# Shaping a minibinder against a viral tail assembly chaperone

Target, a viral tail assembly chaperone: MAEQPRLFNIEDYKTAQRAQDAVKMYLVLPDGTRTDDYLMLVGTESSEFRGAKYVQEQRALEIARKDTIEERMAAVEDARVSVLAACIKGWSFDVPFSGAAAKELLAGAPYLADTVDTFISRRANFFAKPSTASSRTRKRKPS

Starting binder, 67 residues: SEELEEDLEELLEIAEEFFEAIAEQIEALEKKGISGDFNVRLYFLKTVKKAVKKHIKEVRKEIAENS

Here is the predicted structure of the unmutated complex.
Amino acid sequence: MAEQPRLFNIEDYKTAQRAQDAVKMYLVLPDGTRTDDYLMLVGTESSEFRGAKYVQEQRALEIARKDTIEERMAAVEDARVSVLAACIKGWSFDVPFSGAAAKELLAGAPYLADTVDTFISRRANFFAKPSTASSRTRKRKPS
Amino acid sequence: SEELEEDLEELLEIAEEFFEAIAEQIEALEKKGISGDFNVRLYFLKTVKKAVKKHIKEVRKEIAENS
Repeated sequence: MAEQPRLFNIEDYKTAQRAQDAVKMYLVLPDGTRTDDYLMLVGTESSEFRGAKYVQEQRALEIARKDTIEERMAAVEDARVSVLAACIKGWSFDVPFSGAAAKELLAGAPYLADTVDTFISRRANFFAKPSTASSRTRKRKPS
Repeated sequence: SEELEEDLEELLEIAEEFFEAIAEQIEALEKKGISGDFNVRLYFLKTVKKAVKKHIKEVRKEIAENS
């Protein structure tokens, strides 16, 4: 009886590889109607998020020099939307996916930008808990 | 030079105004219970606020060196 139980191991804390795997987020319309449409998202641990955030952070002084508070705050929102759009890797829509199309979508749908913001900021959306997502138990047998 | 100092003080005023606007937005979001680095809007506002604060310090130093 020398072994002590360890519920988790060092690999359970490593998020870098999981952060590169996109996850489906199903969409709702503004009135709350659920749809079969989805965005394929990566989270805040992803290279897409970190790279876009770095690029947009370099704009801070440029934003500060705009003429009005309204223009400055609009530029802050544009930087935010650019970061969020960089985390979209694909979608279910019949329109061809592109980064520009993803940014246009979020700019035109602030409620979706807020939804994406919340979703990608929750690490749990991008990895399974050890007790509920064991690959040995989740793998379906054909027999 | 007097022209340079006037330009620096204008830049400082703009940067300070922006800093206060950002701080107000952060406070408003935190009142709604949005907190920490798990919200991209809040996180980016805080990141920009830090950059603007650093810029203010640099401009103030330059004003002092040219006065």

The site was mostly helical, mixing nonpolar target residues (Phe49, Ile69, Met73, Val76, Leu84) with charged ones (Lys53, Glu57, Arg72, Arg80, Asp114, Asp117). The binder met it with two helices and their connecting loop.

Every structure and binding outcome here came from computation rather than experiment. Each mutant was built on the current lead, the best design up to that point.

## Mutant 1: L45M

Binder Leu45, in helix 2, packed against target Val76. From what the model said, L45M likely had no effect on binding, so it was not kept. Methionine only grazed target Met73 and Val76, and its flexibility apparently offered no advantage.

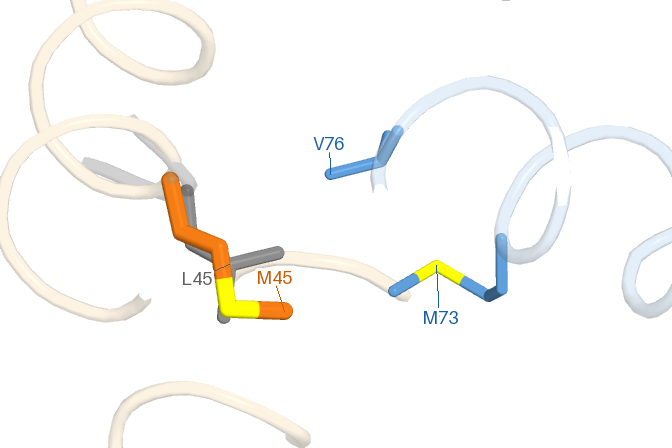
L45M beside target Met73 and Val76, with the old side chain gray, the new one orange and target residues blue. The close-ups each come from a single predicted structure, whose polar contacts are dashed; only those that persist from model to model count as bonds in the text.

## Mutant 2: Y43F

Binder Tyr43, in helix 2, packed against target Lys53 and hydrogen-bonded to it. The Y43F variant was predicted to bind better and became the current lead. Phenylalanine lay against target Lys53 and Glu57, while binder Phe44 gained target Arg80 and helix 1 shed some packing. Contact with the carbon stems of these charged residues may have been worth more than the hydrogen bond.

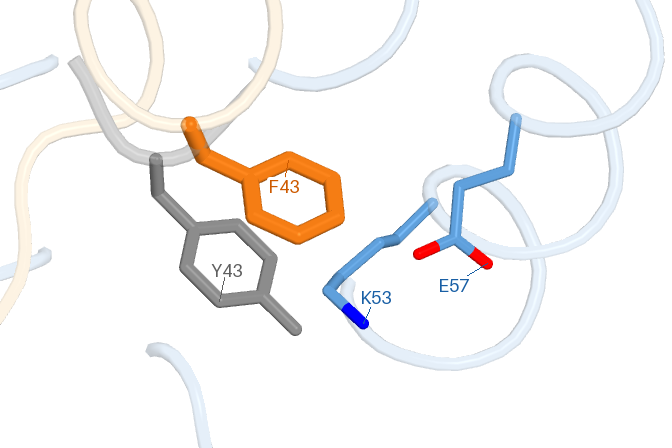
Y43F with target Lys53 and Glu57.

## Mutant 3: G36H

Binder Gly36, in the loop, brushed target Ser121 and Arg122. Against the current lead, G36H lost on predicted affinity. Histidine found no steady partner, and binder Asp37 lost its backbone hydrogen bond to target Ser121. The loop may have needed glycine's conformational freedom.

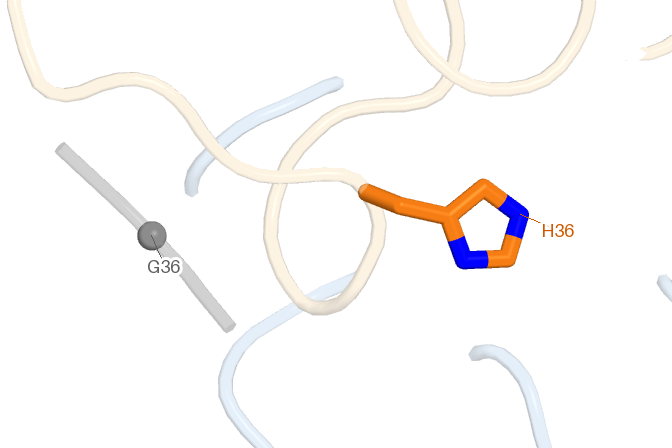
G36H, with the old binder laid onto the new pose and no target residue close enough to draw.

## Mutant 4: S35Y

Binder Ser35, also in the loop, lightly touched target Thr118 and Arg122. In silico, the affinity of S35Y declined sharply. Tyrosine made no lasting contact, and distant contacts shifted, with binder Val48 leaving target Val76. The bulky ring perhaps disturbed how the binder sat.

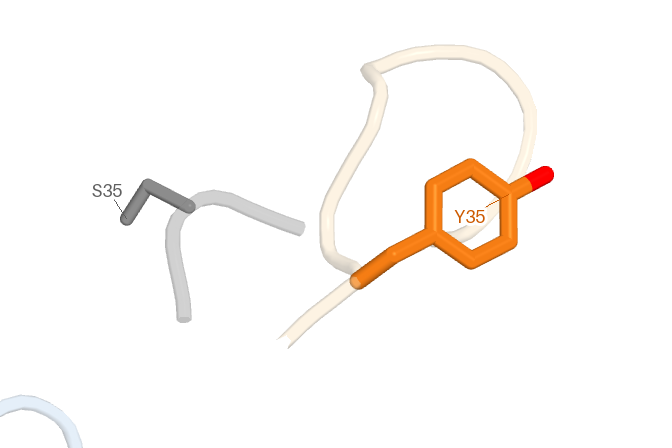
S35Y, with the old binder superimposed on the new pose and no target residue near enough to show.

## Mutant 5: R41G and F43E

In helix 2, binder Arg41 formed salt bridges with target Glu77 and Asp114, packed on Arg80 despite their like charges, and made a backbone hydrogen bond to Asp117. Binder Phe43 rested on target Lys53 and Glu57.

Predicted binding of the double mutant was far weaker. Gly41 kept only the backbone bond, and Glu43 had no steady contact. Lost packing, a glycine within a helix and an acid near target Glu57 could all have contributed.

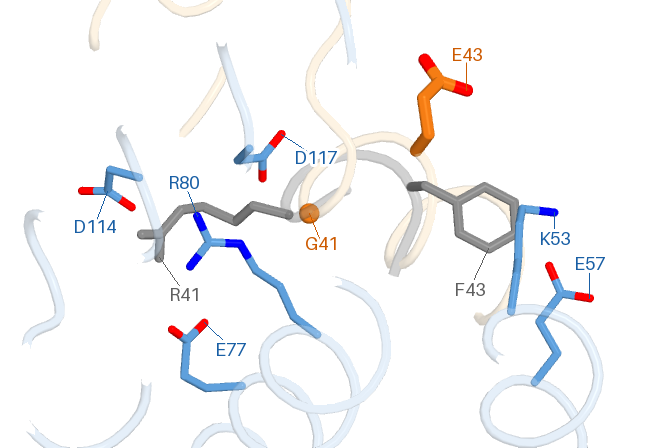
R41G and F43E with target Lys53, Glu57, Glu77, Arg80, Asp114 and Asp117.

## Mutant 6: F38D and F44M

Binder Phe38, in the loop, packed on target Thr44 and Phe49 and made a backbone hydrogen bond to Ser121. Binder Phe44, in helix 2, touched target Gln56, Glu57, Ala79, Arg80 and Val83.

By the model's account, the pair likely enhanced binding, and both swaps entered the current lead. Asp38 packed on target Thr44 and Ser121 and took over binder Asp37's salt bridge to target Arg123. Met44 retained target Gln56, Ala79 and Arg80. Better charge pairing or a more adaptable side chain might explain the gain, but neither swap was tested alone.

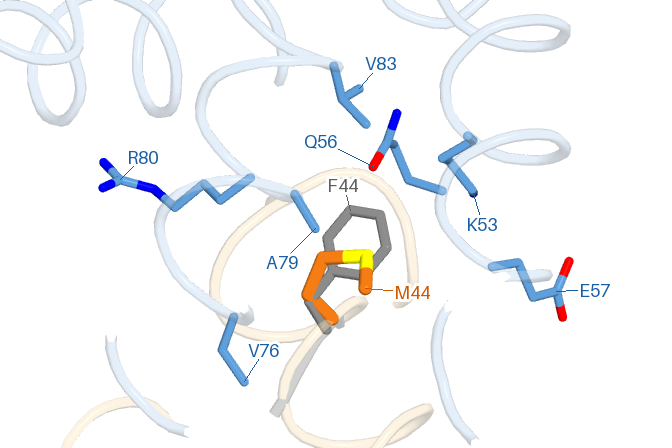
F44M among target Lys53, Gln56, Glu57, Val76, Ala79, Arg80 and Val83.

## Mutant 7: V52T

Binder Val52, in helix 2, packed against target Ala64. For V52T, the modelled interface bound far better, making this the current lead. Threonine, similar in shape but more polar, only skimmed that alanine. The contacts did not explain so large a gain.

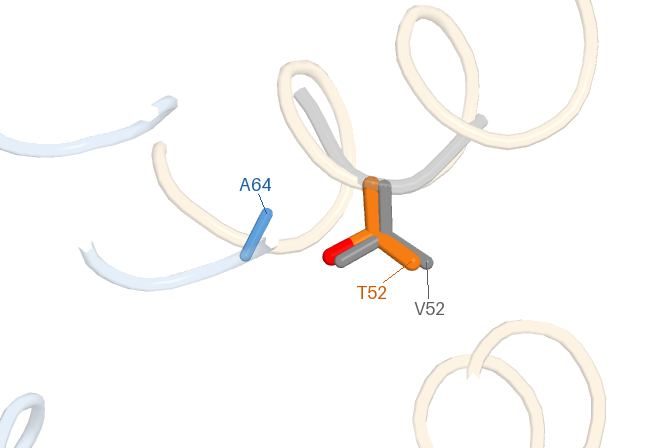
V52T next to target Ala64.

## Mutant 8: K54Q

Binder Lys54, in helix 2, had no steady target contact. K54Q tied with the current lead on predicted affinity and was set aside. Glutamine found no partner either, suggesting that this charge mattered little.

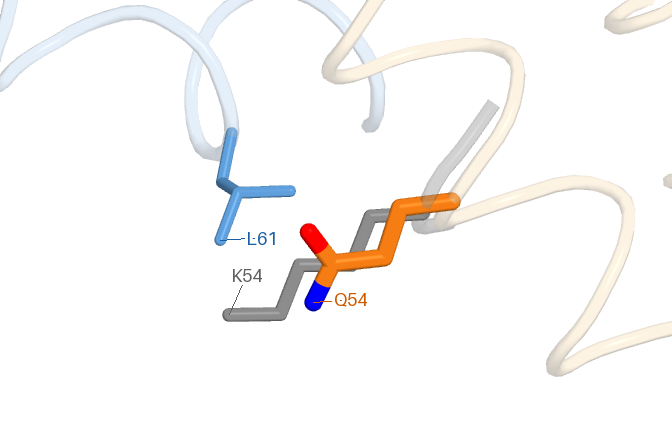
K54Q with target Leu61.

## Mutant 9: V40M

Binder Val40, in helix 2, packed on target Phe49, Arg80, Val83, Leu84 and Asp117, its backbone hydrogen-bonding to the last. The computed affinity of V40M was on par with the current lead, which stayed. Methionine kept the backbone bond and nonpolar partners, trading packing on target Arg80 and Asp117 for Lys53. This patch seemed to accept either hydrophobic side chain.

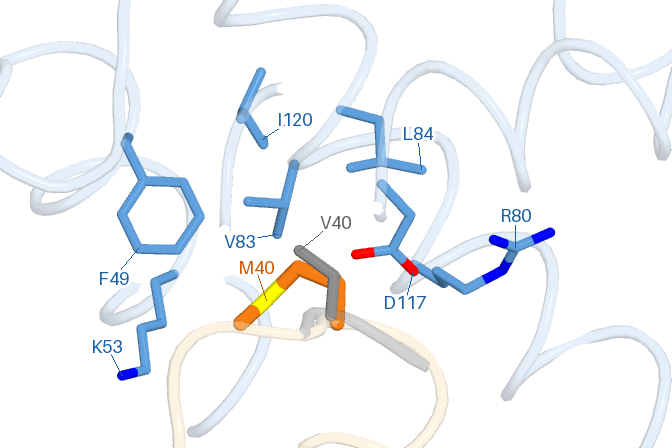
V40M among target Phe49, Lys53, Arg80, Val83, Leu84, Asp117 and Ile120.

## Mutant 10: R41K

Binder Arg41 now engaged target Arg80, Asp114 and Asp117. Predicted binding of R41K matched the current lead, so arginine remained. Lysine lost the salt bridge to target Asp114 but kept the Arg80 packing and the Asp117 backbone bond. That salt bridge thus appeared dispensable when a long, basic side chain remained.

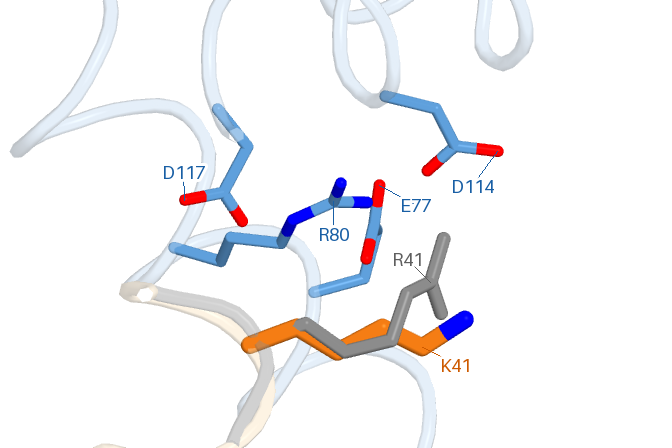
R41K with target Glu77, Arg80, Asp114 and Asp117.

## Mutant 11: F18W

Binder Phe18, in helix 1, packed against target Ile69, Arg72 and Met73. The model indicated that F18W likely diminished binding. Tryptophan kept those partners and added target Val76, so the contacts alone did not account for the loss. The larger ring may have fitted less comfortably.

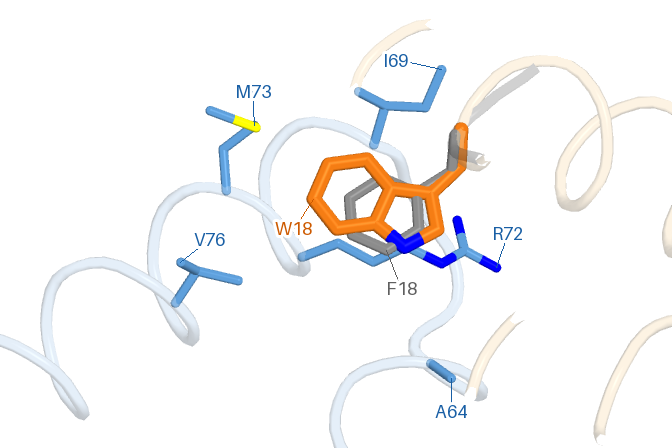
F18W with target Ala64, Ile69, Arg72, Met73 and Val76.

## Mutant 12: E17V and H55K

Binder Glu17, in helix 1, packed on target Ile69, and binder His55, in helix 2, on target Arg65. Together, E17V and H55K were predicted to bind worse. Val17 held its contact, but Lys55 merely grazed target Ala64, and binder Glu58 lost its salt bridge to target Arg65. Repulsion between lysine and that arginine was plausible, though neither swap was isolated.

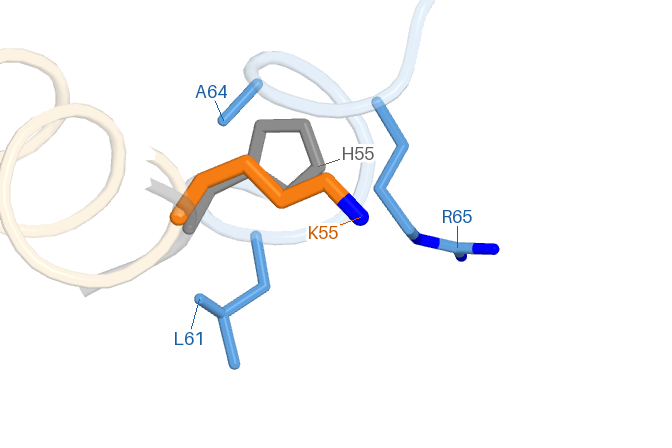
H55K with target Leu61, Ala64 and Arg65.

## Mutant 13: A15W and D38E

Binder Ala15, in helix 1, brushed target Arg72. Binder Asp38 packed on target Thr44 and Ser121 and paired with Arg123. This mutant lost heavily on predicted affinity. The model could not place it confidently, so its contacts were unreliable. Crowding by tryptophan or the longer acid's reach might have been responsible.

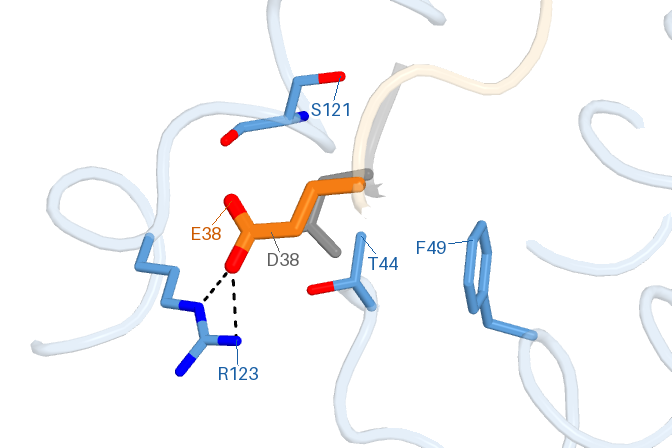
D38E with target Thr44, Phe49, Ser121 and Arg123.

## Mutant 14: S35T

Binder Ser35 by now had no steady target contact. In silico, the affinity of S35T was level with the current lead, and serine stayed. Threonine likewise engaged nothing. Set beside S35Y, this suggested that the loop tolerated small polar residues here better than a large ring.

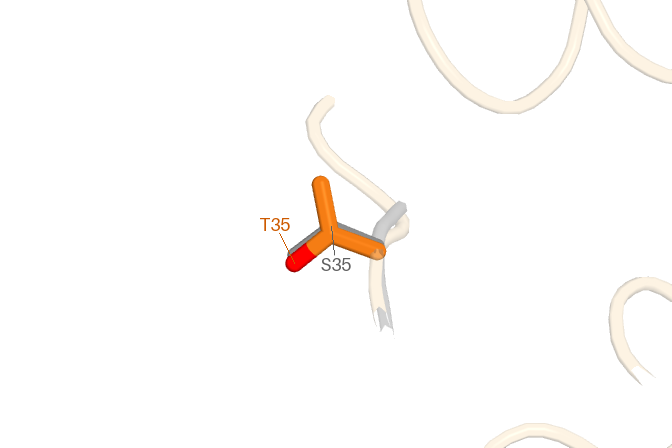
S35T, with no target residue close enough to draw.

## Mutant 15: F18H and N39E

Binder Phe18 lay against target Ile69, Arg72 and Met73, while binder Asn39, in the loop, grazed target Asp117 and Ser121. Modelled binding with both swaps was far weaker.

His18 hydrogen-bonded to target Arg72 and gained Thr68 but left Met73. Glu39 packed on target Thr44 and Ser121, with backbone bonds to Asp117 and Ser121. Meanwhile, binder Asp38 lost its packing and sat near the like-charged target Asp117. Either a more polar ring or a rearranged, more acidic loop could have been costly.

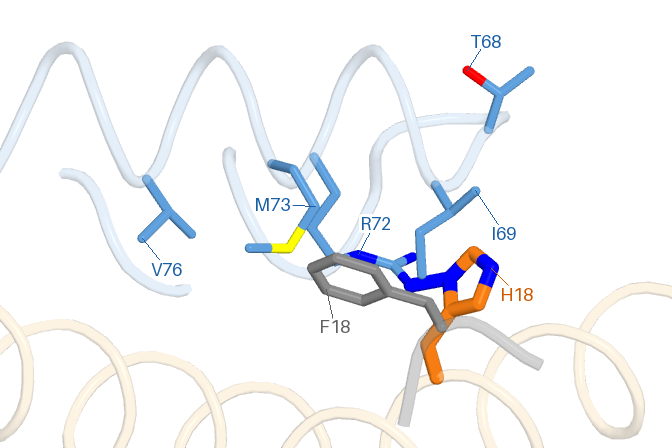
F18H with target Thr68, Ile69, Arg72, Met73 and Val76.

## Mutant 16: E17I

Binder Glu17 rested on target Ile69. The model suggested that E17I likely left binding unchanged, and it was not adopted. Isoleucine made the same contact, implying that charge was unnecessary here. This also hinted, without proof, that H55K had been the costlier swap in mutant 12.

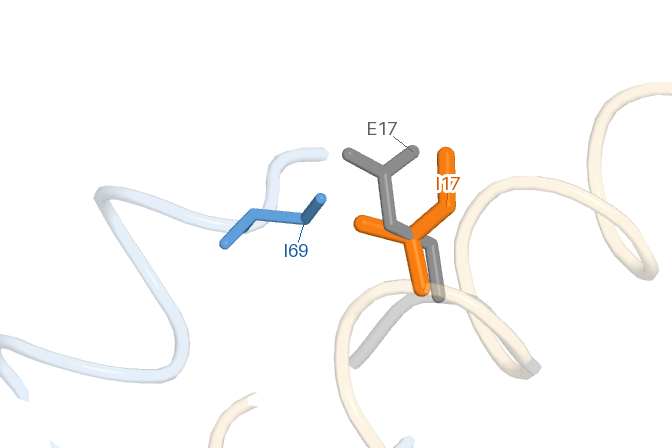
E17I beside target Ile69.

## Mutant 17: I14A and N39H

Binder Ile14, in helix 1, lightly touched target Asp67, Ile69 and Arg72, and binder Asn39 brushed target Asp117 and Ser121. The double mutant was predicted to bind worse.

Ala14 grazed only target Arg72. His39 made backbone bonds to target Asp117 and Ser121, but binder Asp38 lost its packing on Ser121, and binder Asp37 its backbone bond to target Lys53. The loop may have been displaced, as in mutant 15, although trimming Ile14 could also have hurt.

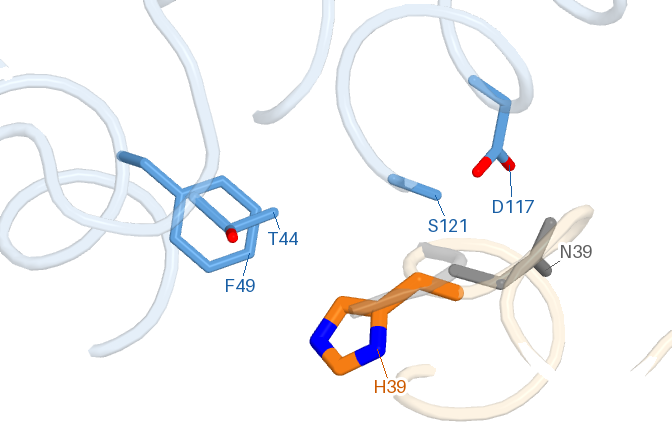
N39H with target Thr44, Phe49, Asp117 and Ser121.

## The overall best design

Mutant 7 finished best, carrying F38D, Y43F, F44M and V52T. Its modelled interface was confident, and its predicted binding was far better than the starting binder's.

Final binder: SEELEEDLEELLEIAEEFFEAIAEQIEALEKKGISGDDNVRLFMLKTVKKATKKHIKEVRKEIAENS

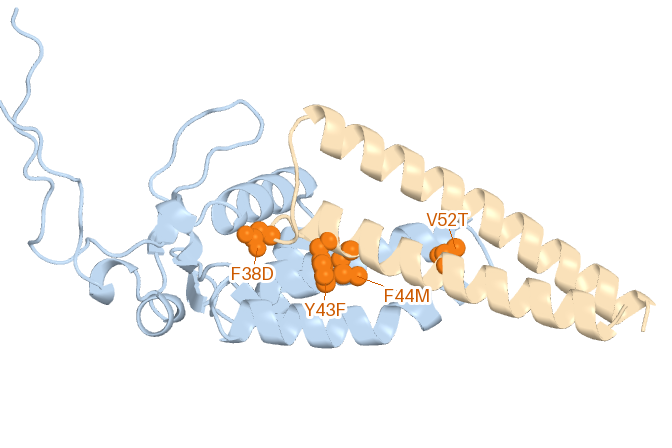
The final complex, with the target pale blue, the binder pale orange and the side chains that differ from the start as orange spheres.

## What this target wants from a binder

In helix 2, the predictions favored valine or methionine at binder position 40, against target Phe49, Val83 and Leu84, and arginine or lysine at 41, beside target Arg80 and Asp117. They preferred phenylalanine at 43, across target Lys53 and Glu57, and threonine at 52, for unclear reasons. Met44 and the loop's Asp38, which paired with target Arg123, were favored as a pair.

Binder Phe18 covered target Ile69, Arg72 and Met73, Val48 met target Ala60, Ile63 and Val76, and His55 and Glu58 engaged target Arg65. Binder positions 17, 45 and 54 tolerated the single swaps tried.

The predictions argued against tyrosine at binder position 35, histidine at 36 and tryptophan at 18. Less certainly, since they came in pairs, they disfavored stripping the packing at 41 and 43, placing lysine near target Arg65, combining Trp15 with Glu38, and replacing Asn39. Extra contacts alone did not guarantee better predicted binding.